The starting design was a 67-residue minibinder with two helices, modelled against a bacterial SET domain-containing protein-lysine N-methyltransferase. Its second helix supplied most of the interface, while the first touched the target more sparingly. Structures and outcomes alike were computed, and nothing said here about binding was measured.

Target sequence: MMHPDTTLRWVNDEIGFGVFATKFIPKGTAVYVKDALEVRVERTAAILKNPAYQDIITKYSYVDAKGDYILSWDHARFVNHCCFPASITTGYGFEIAIRDIQAGEEITDDYGLLNIEEDIPLHCAKPGCRKVARANDFDQHAVRWDGTVKEALSNFYLHDQPLLKFFDPTTLAQLNQYIEYGAPYLSVRTQKYDATKAAEAENDILFFKDFDAAPLR

Starting binder sequence: SIEEMIRELEEELEELERELEEKEAELREARRRGDKREAAEVEVEILLVIGKVMFVLDLIAALREAQ

This is the structural model for those sequences.
Amino acid sequence: MMHPDTTLRWVNDEIGFGVFATKFIPKGTAVYVKDALEVRVERTAAILKNPAYQDIITKYSYVDAKGDYILSWDHARFVNHCCFPASITTGYGFEIAIRDIQAGEEITDDYGLLNIEEDIPLHCAKPGCRKVARANDFDQHAVRWDGTVKEALSNFYLHDQPLLKFFDPTTLAQLNQYIEYGAPYLSVRTQKYDATKAAEAENDILFFKDFDAAPLR
Amino acid sequence: SIEEMIRELEEELEELERELEEKEAELREARRRGDKREAAEVEVEILLVIGKVMFVLDLIAALREAQ
């Protein structure tokens, strides 16, 4: 779910749609939160056996730490990449504004945090574009991303948080333990998909996946 | 009955699959014309139908667990 002061706009034929701020959004604001209405597609889902649907699902989804494809139900799926983004993914199930975002400015993120499965060519208009987002970007950038997230989190409670009521209560408690009581910080690395750790049965139970999932056909 | 509700939802899945096939054909046509905005709009329509498929599958799951 995107921040309420955002809108979808057509950028151009090369980029397609993008997400833009309709009002000023200060640094430290949650601009996206993982919510209960997101569509989750397991890697074994029958719909992925059709290459056309696999292509569209992977184009508009991110991959969570369990390896599931997550499709946002709103215009969040159109957030574009920038190597100097307006926001980045945190270890707490939301994306945080890492700088002040002006009204009319495009809200971008860093696709390197989304568990991309193949290299994505990048065409950032800014100097220092890394030219490609890679599947192993966590290995190269996690220390820098965690530093940026910590800096932004120092502002988290300085301004209104319109998305706060949609945070998972357990995740919000962990975030508050860090911000208010100095508990250990959750790294962005906790969002990295690791196939050897993805198969915990207890998480599948909470998503009602213990029964036989019928094929789409 | 729960079994009747499951059967009705399975019929809905068949209808949604037909809708996906129609939208997939529409997407191929938009891409063939080079109409990038129309193609992106049809992709959004496909994603909405996929969301309905996943929701109906979740409902069938919940009903089977209630039996």

Near the start of the second helix, binder K36, R37, A40 and E41 covered a patch formed by the target's strand residues W10 and F17 and loop residue D13. Binder E43 made a salt bridge with target K59 and a hydrogen bond with target Y60. The binder's V44, I46, L47, I50 and M54 formed a hydrophobic stripe against target residues including F78, I56, L71, I57 and V41. From the first helix, L20 and E24 rested on target Y53, and E17 paired with target R217. Each mutant was made from, and compared with, the best design so far, here called the template.

The first mutant, K36H+M54I+D58K, was far less likely to bind, by the model. No reliable placement was found for it. In the template, K36 had lain against target D13 and M54 against target V39 and V41, while D58 had no stable partner. A branched isoleucine may have lacked methionine's reach, but the effects of the three changes could not be separated.

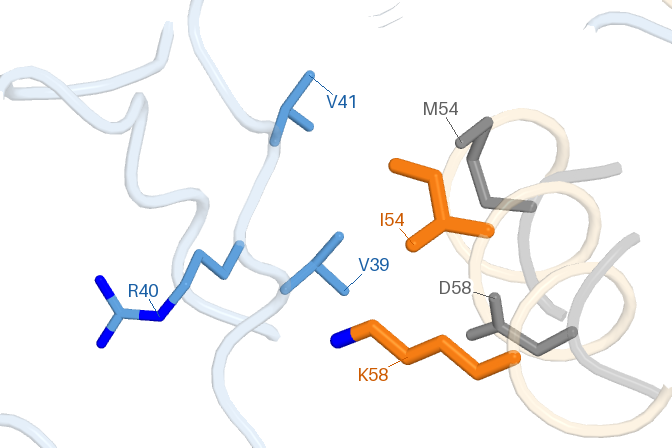
M54I and D58K beside target V39, R40 and V41, with old side chains in gray, new ones in orange and target residues in blue. The close-ups each come from a single predicted structure, whose polar contacts are dashed; some don't hold up in repeat predictions, and the text doesn't count them.

A40V was predicted to boost binding. The second-helix alanine had touched target W10 and F17, and valine kept both while also reaching F78. Its extra methyl groups probably filled space among these aromatic rings. Nearby, binder R37, E43 and I46 gained contacts with target F17, I56 and Y53, respectively, while binder E41 and L47 lost their packing on target F17 and R77. This mutant became the template.

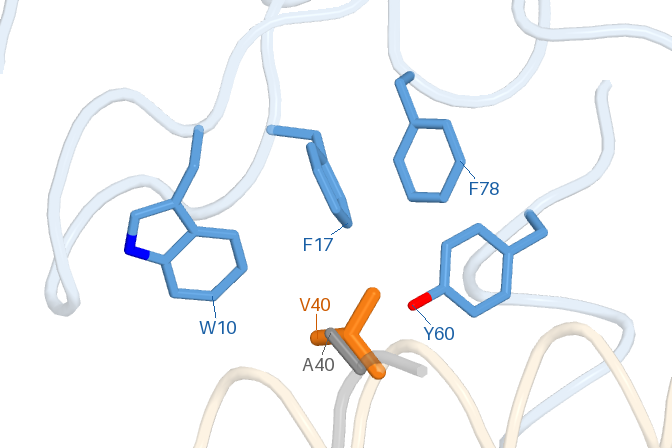
A40V among target W10, F17, Y60 and F78.

K36H, made alone, ranked worse and was dropped. Whereas lysine had touched only target D13, histidine also met W10 and hydrogen-bonded to the D13 backbone, and binder E24 gained a hydrogen bond to target Y53. These added contacts did not explain the result, although giving up a positive charge beside an aspartate may have been costly.

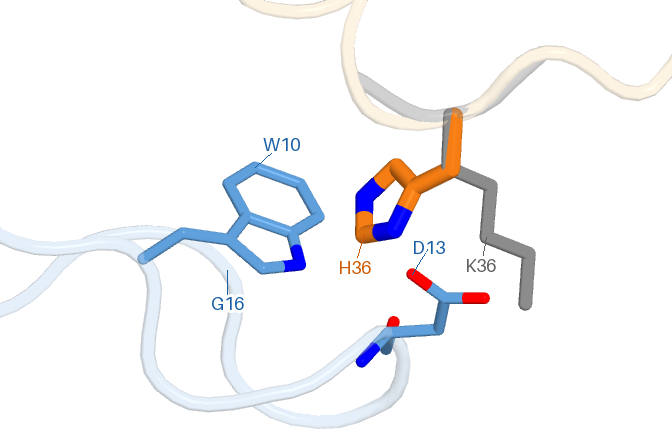
K36H with target W10, D13 and G16.

With R37A, the binder was predicted to bind much more weakly, and the model could not settle on a position for it. The arginine had lain across target W10 and F17. Its long chain and flat, cationic tip suit aromatic faces, and alanine offers neither, so this residue probably anchored its end of the second helix.

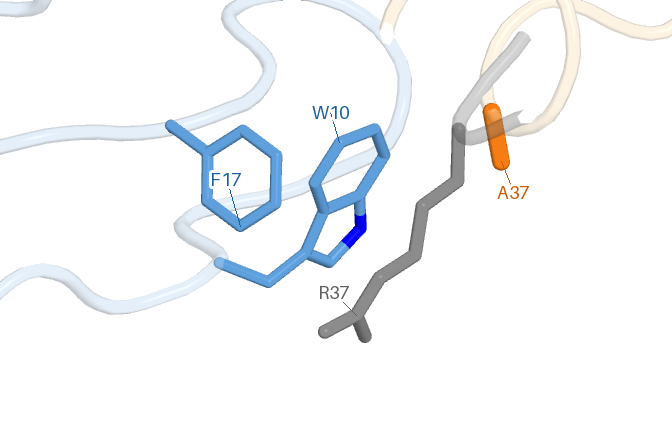
R37A next to target W10 and F17.

The pair L48E+L59Q was predicted to stabilize the complex, and both changes entered the template. Neither second-helix position held a lasting contact with the target before or after, so the interface offered no direct explanation. Replacing leucines with polar residues may have suited a solvent-facing part of the binder.

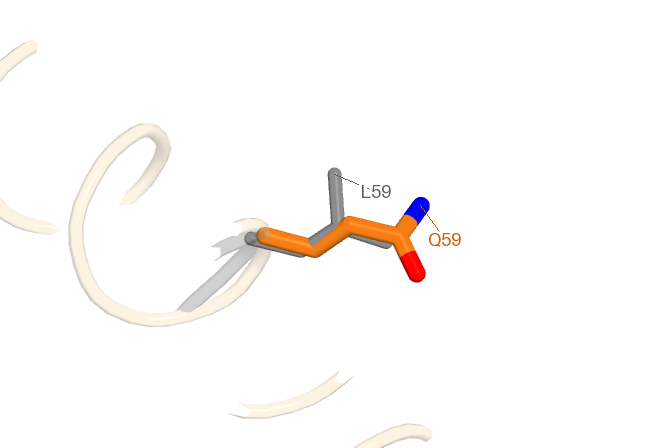
L59Q, with no target residue close enough to be drawn.

E24L+F55Y+V56A ranked better and was carried forward. In the first helix, E24 had only grazed target Y53, whereas leucine settled against both A52 and Y53, a largely nonpolar surface. Binder positions 55 and 56 stayed clear of the target, and binder E43 and L47 lost contacts with target I56 and I57, respectively. The new leucine was the most plausible source of the gain, though it was not tested alone.

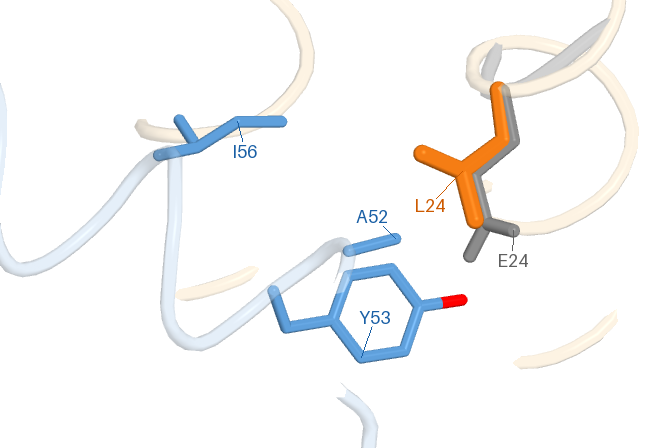
E24L by target A52, Y53 and I56, with the old binder laid onto the new pose.

L20V+L27M+I60L was predicted to diminish binding, so the template was retained. V20 still met target Y53, M27 only brushed target I56 as leucine had, and position 60 remained out of contact. The binder shifted, however. Its E41 and L47 regained target F17 and R77, but I50 lost target I47, and R31 came near the likewise positive target K59. That lost packing and possible repulsion may have outweighed the gains.

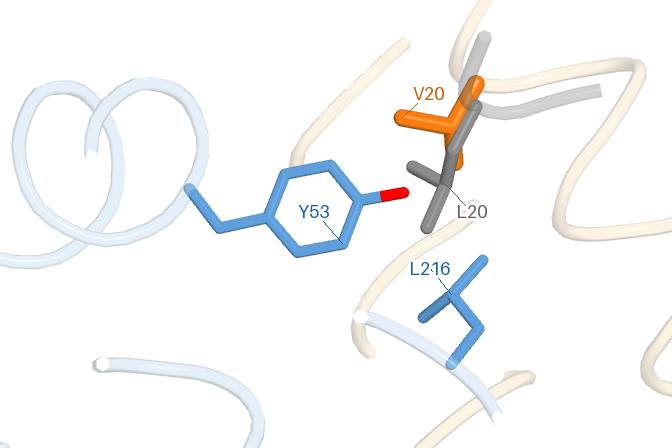
L20V with target Y53 and L216.

The first-helix mutant E14R+E17R+L20D was less likely to bind, by the model, and was set aside. Neither glutamate had a consistent partner in this template; R14 found none either, and R17 only skimmed target L216. D20 stayed against target Y53 and added a hydrogen bond to it. That bond may have been poor compensation for putting a charge where leucine had covered the ring, though the arginines could also have contributed.

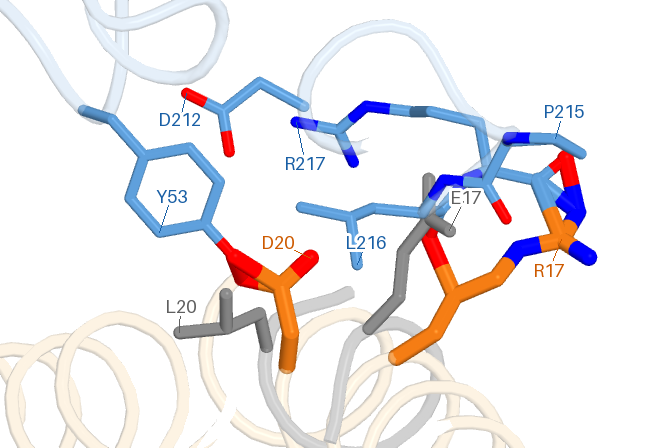
E17R and L20D near target Y53, D212, P215, L216 and R217.

L24F+R37E was predicted to destabilize the complex severely. F24 added target I56 to the A52 and Y53 contacts of leucine, and E37 still lay on target W10 and F17, but the binder moved as a whole. Glutamate cannot make arginine's cation–π interactions, which would fit the earlier result with alanine. The bulkier phenylalanine might also have displaced the first helix.

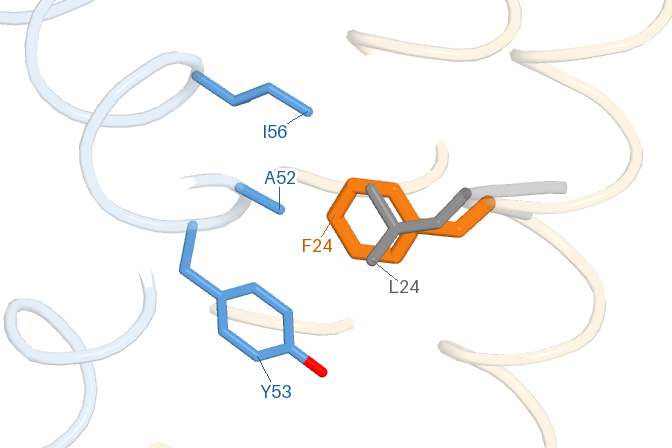
L24F against target A52, Y53 and I56.

The single change L47N ranked far worse, leaving the binder without a dependable pose. Leucine, in the middle of the second helix, had nestled among target I56, Y60 and L71. Asparagine is shorter and polar, so it would probably have filled this hydrophobic pocket poorly while burying an amide without partners.

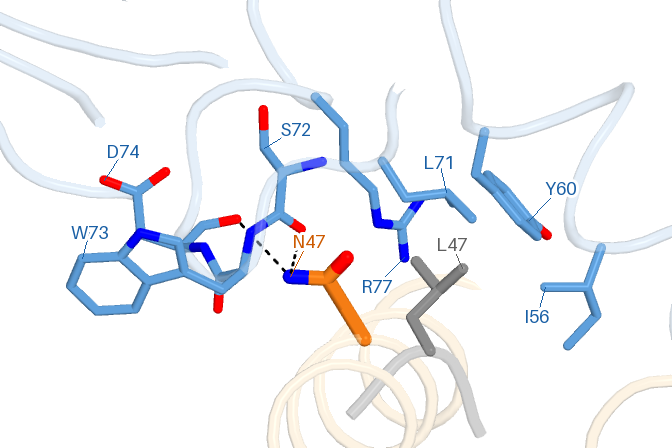
L47N with target I56, Y60, L71, S72, W73, D74 and R77.

K36N+V40L+L47I was predicted to bind far more weakly. N36 only glanced off target W10 and D13, where lysine had rested on D13. L40 touched target W10 and F17 but lost valine's contact with F78. Binder I47 kept the pocket contacts and added target R77, while the pose shifted and binder E41 met target F17. Although positions 40 and 47 stayed hydrophobic, their new shapes may have fitted less well, and the lost lysine was another possible cause.

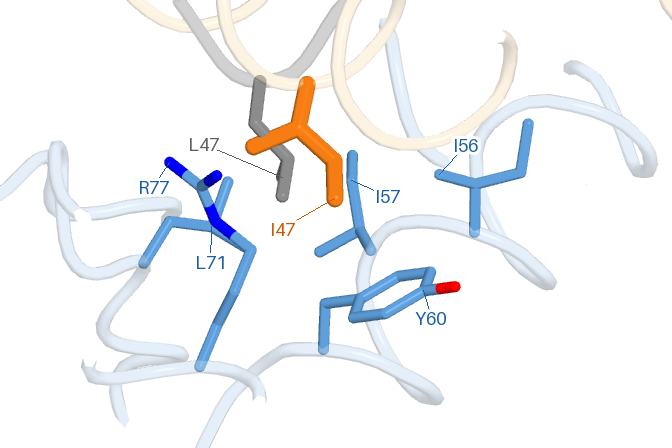
L47I among target I56, I57, Y60, L71 and R77.

For L20V+E43D+A61Y, the model predicted greatly diminished binding and gave no trustworthy arrangement of the complex. L20 had lain on target Y53, A61 had no lasting contact, and E43 had bonded to both target K59 and Y60. Aspartate keeps the charge but is one methylene shorter, and may have fallen short of these partners. The other two changes could not be excluded as causes.

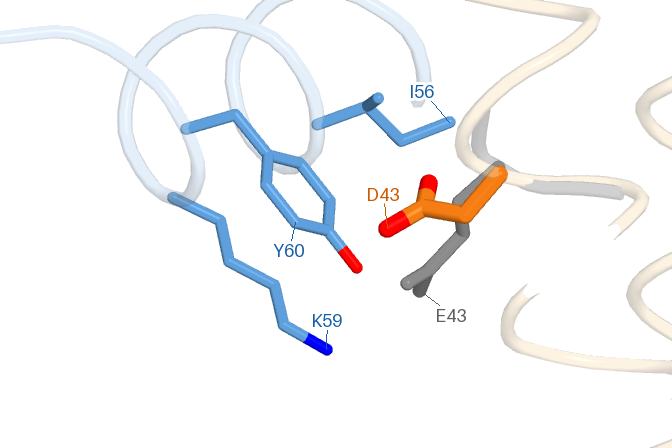
E43D beside target I56, K59 and Y60, with the mutant laid onto the earlier design's pose.

E14F left predicted binding essentially unchanged and was not adopted. Like the glutamate before it, this first-helix phenylalanine found no stable partner on the target. Binder E43 regained a contact with target I56, with no evident benefit.

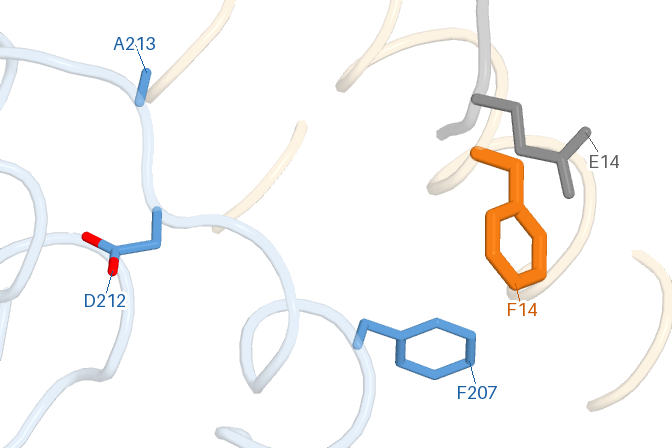
E14F with target F207, D212 and A213.

E41R likewise ranked about the same, and the template stood. The glutamate had only brushed target F17, and arginine made no sustained contact. Tolerance of a charge reversal suggested that this second-helix position lay at the margin of the interface.

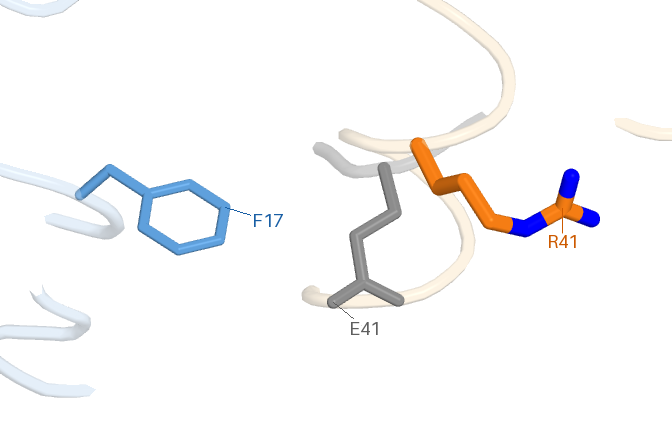
E41R near target F17.

The model judged L20Y+R37L+L47Q much less likely to bind and could not place it with confidence. The changes replaced the residues that had rested on target Y53, on W10 and F17, and in the pocket of I56, Y60 and L71. Removing the arginine and making position 47 polar had each been very costly alone, so either might have sufficed here. The tyrosine's effect remained unknown.

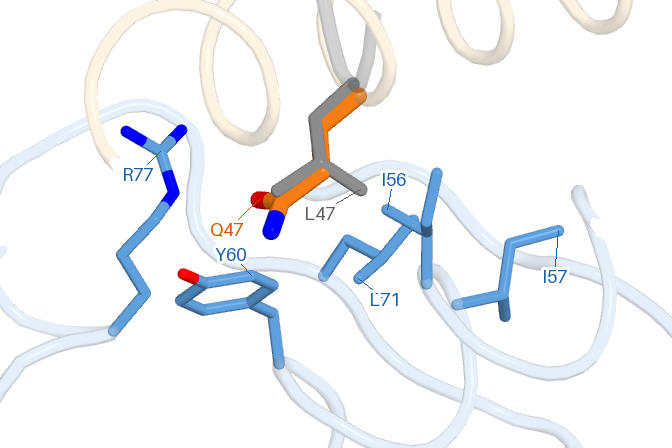
L47Q with target I56, I57, Y60, L71 and R77, the mutant being laid onto the earlier design's pose.

E43A+L57H was predicted to destabilize the complex greatly, and its binding mode was unresolved. Alanine could form neither the salt bridge to target K59 nor the hydrogen bond to Y60. Histidine put a polar ring where L57, late in the second helix, had leaned on target F207. Either loss could have been responsible.

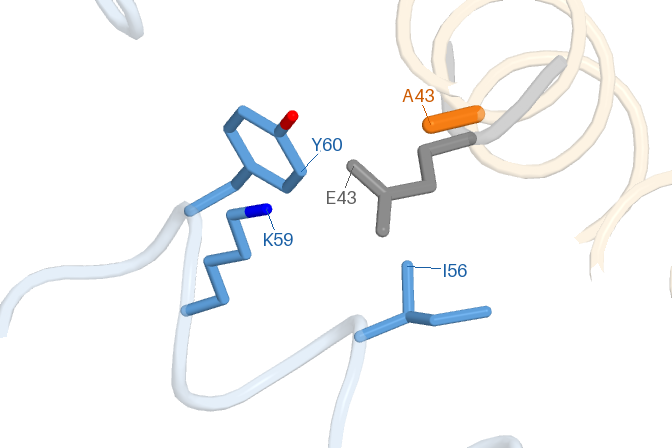
E43A by target I56, K59 and Y60, with the mutant laid onto the earlier design's pose.

The best design overall was therefore E24L+A40V+L48E+F55Y+V56A+L59Q. It ranked far better than the starting design, and its interface was predicted with confidence.

Final binder sequence: SIEEMIRELEEELEELERELEEKLAELREARRRGDKREAVEVEVEILEVIGKVMYALDQIAALREAQ

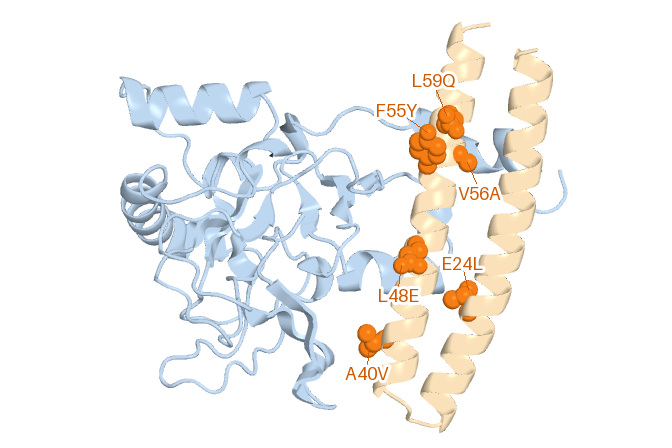
The whole final complex, with the target in pale blue, the binder in pale orange and side chains that differ from the start as orange spheres.

Taken together, the predictions favored a hydrophobic stripe along the binder's second helix, supported by a few charged residues. Single changes gave the clearest evidence: leucine at 47 for the pocket of target I56, Y60 and L71, arginine at 37 over target W10 and F17, valine at 40 against target F17 and F78, and lysine over histidine at 36 beside target D13. Combined changes suggested keeping glutamate at 43 for target K59 and Y60, leucines at 20 and 24 on target Y53, methionine at 54 on target V39 and V41, and leucine at 57 on target F207. Binder V44, I46 and I50 completed the stripe but were never varied. The predictions disfavored polar residues at 47, removal of R37 and, less certainly, shortening E43 or enlarging V40. Peripheral positions 14 and 41 tolerated the single changes tried, and added contacts alone did not ensure better predicted binding.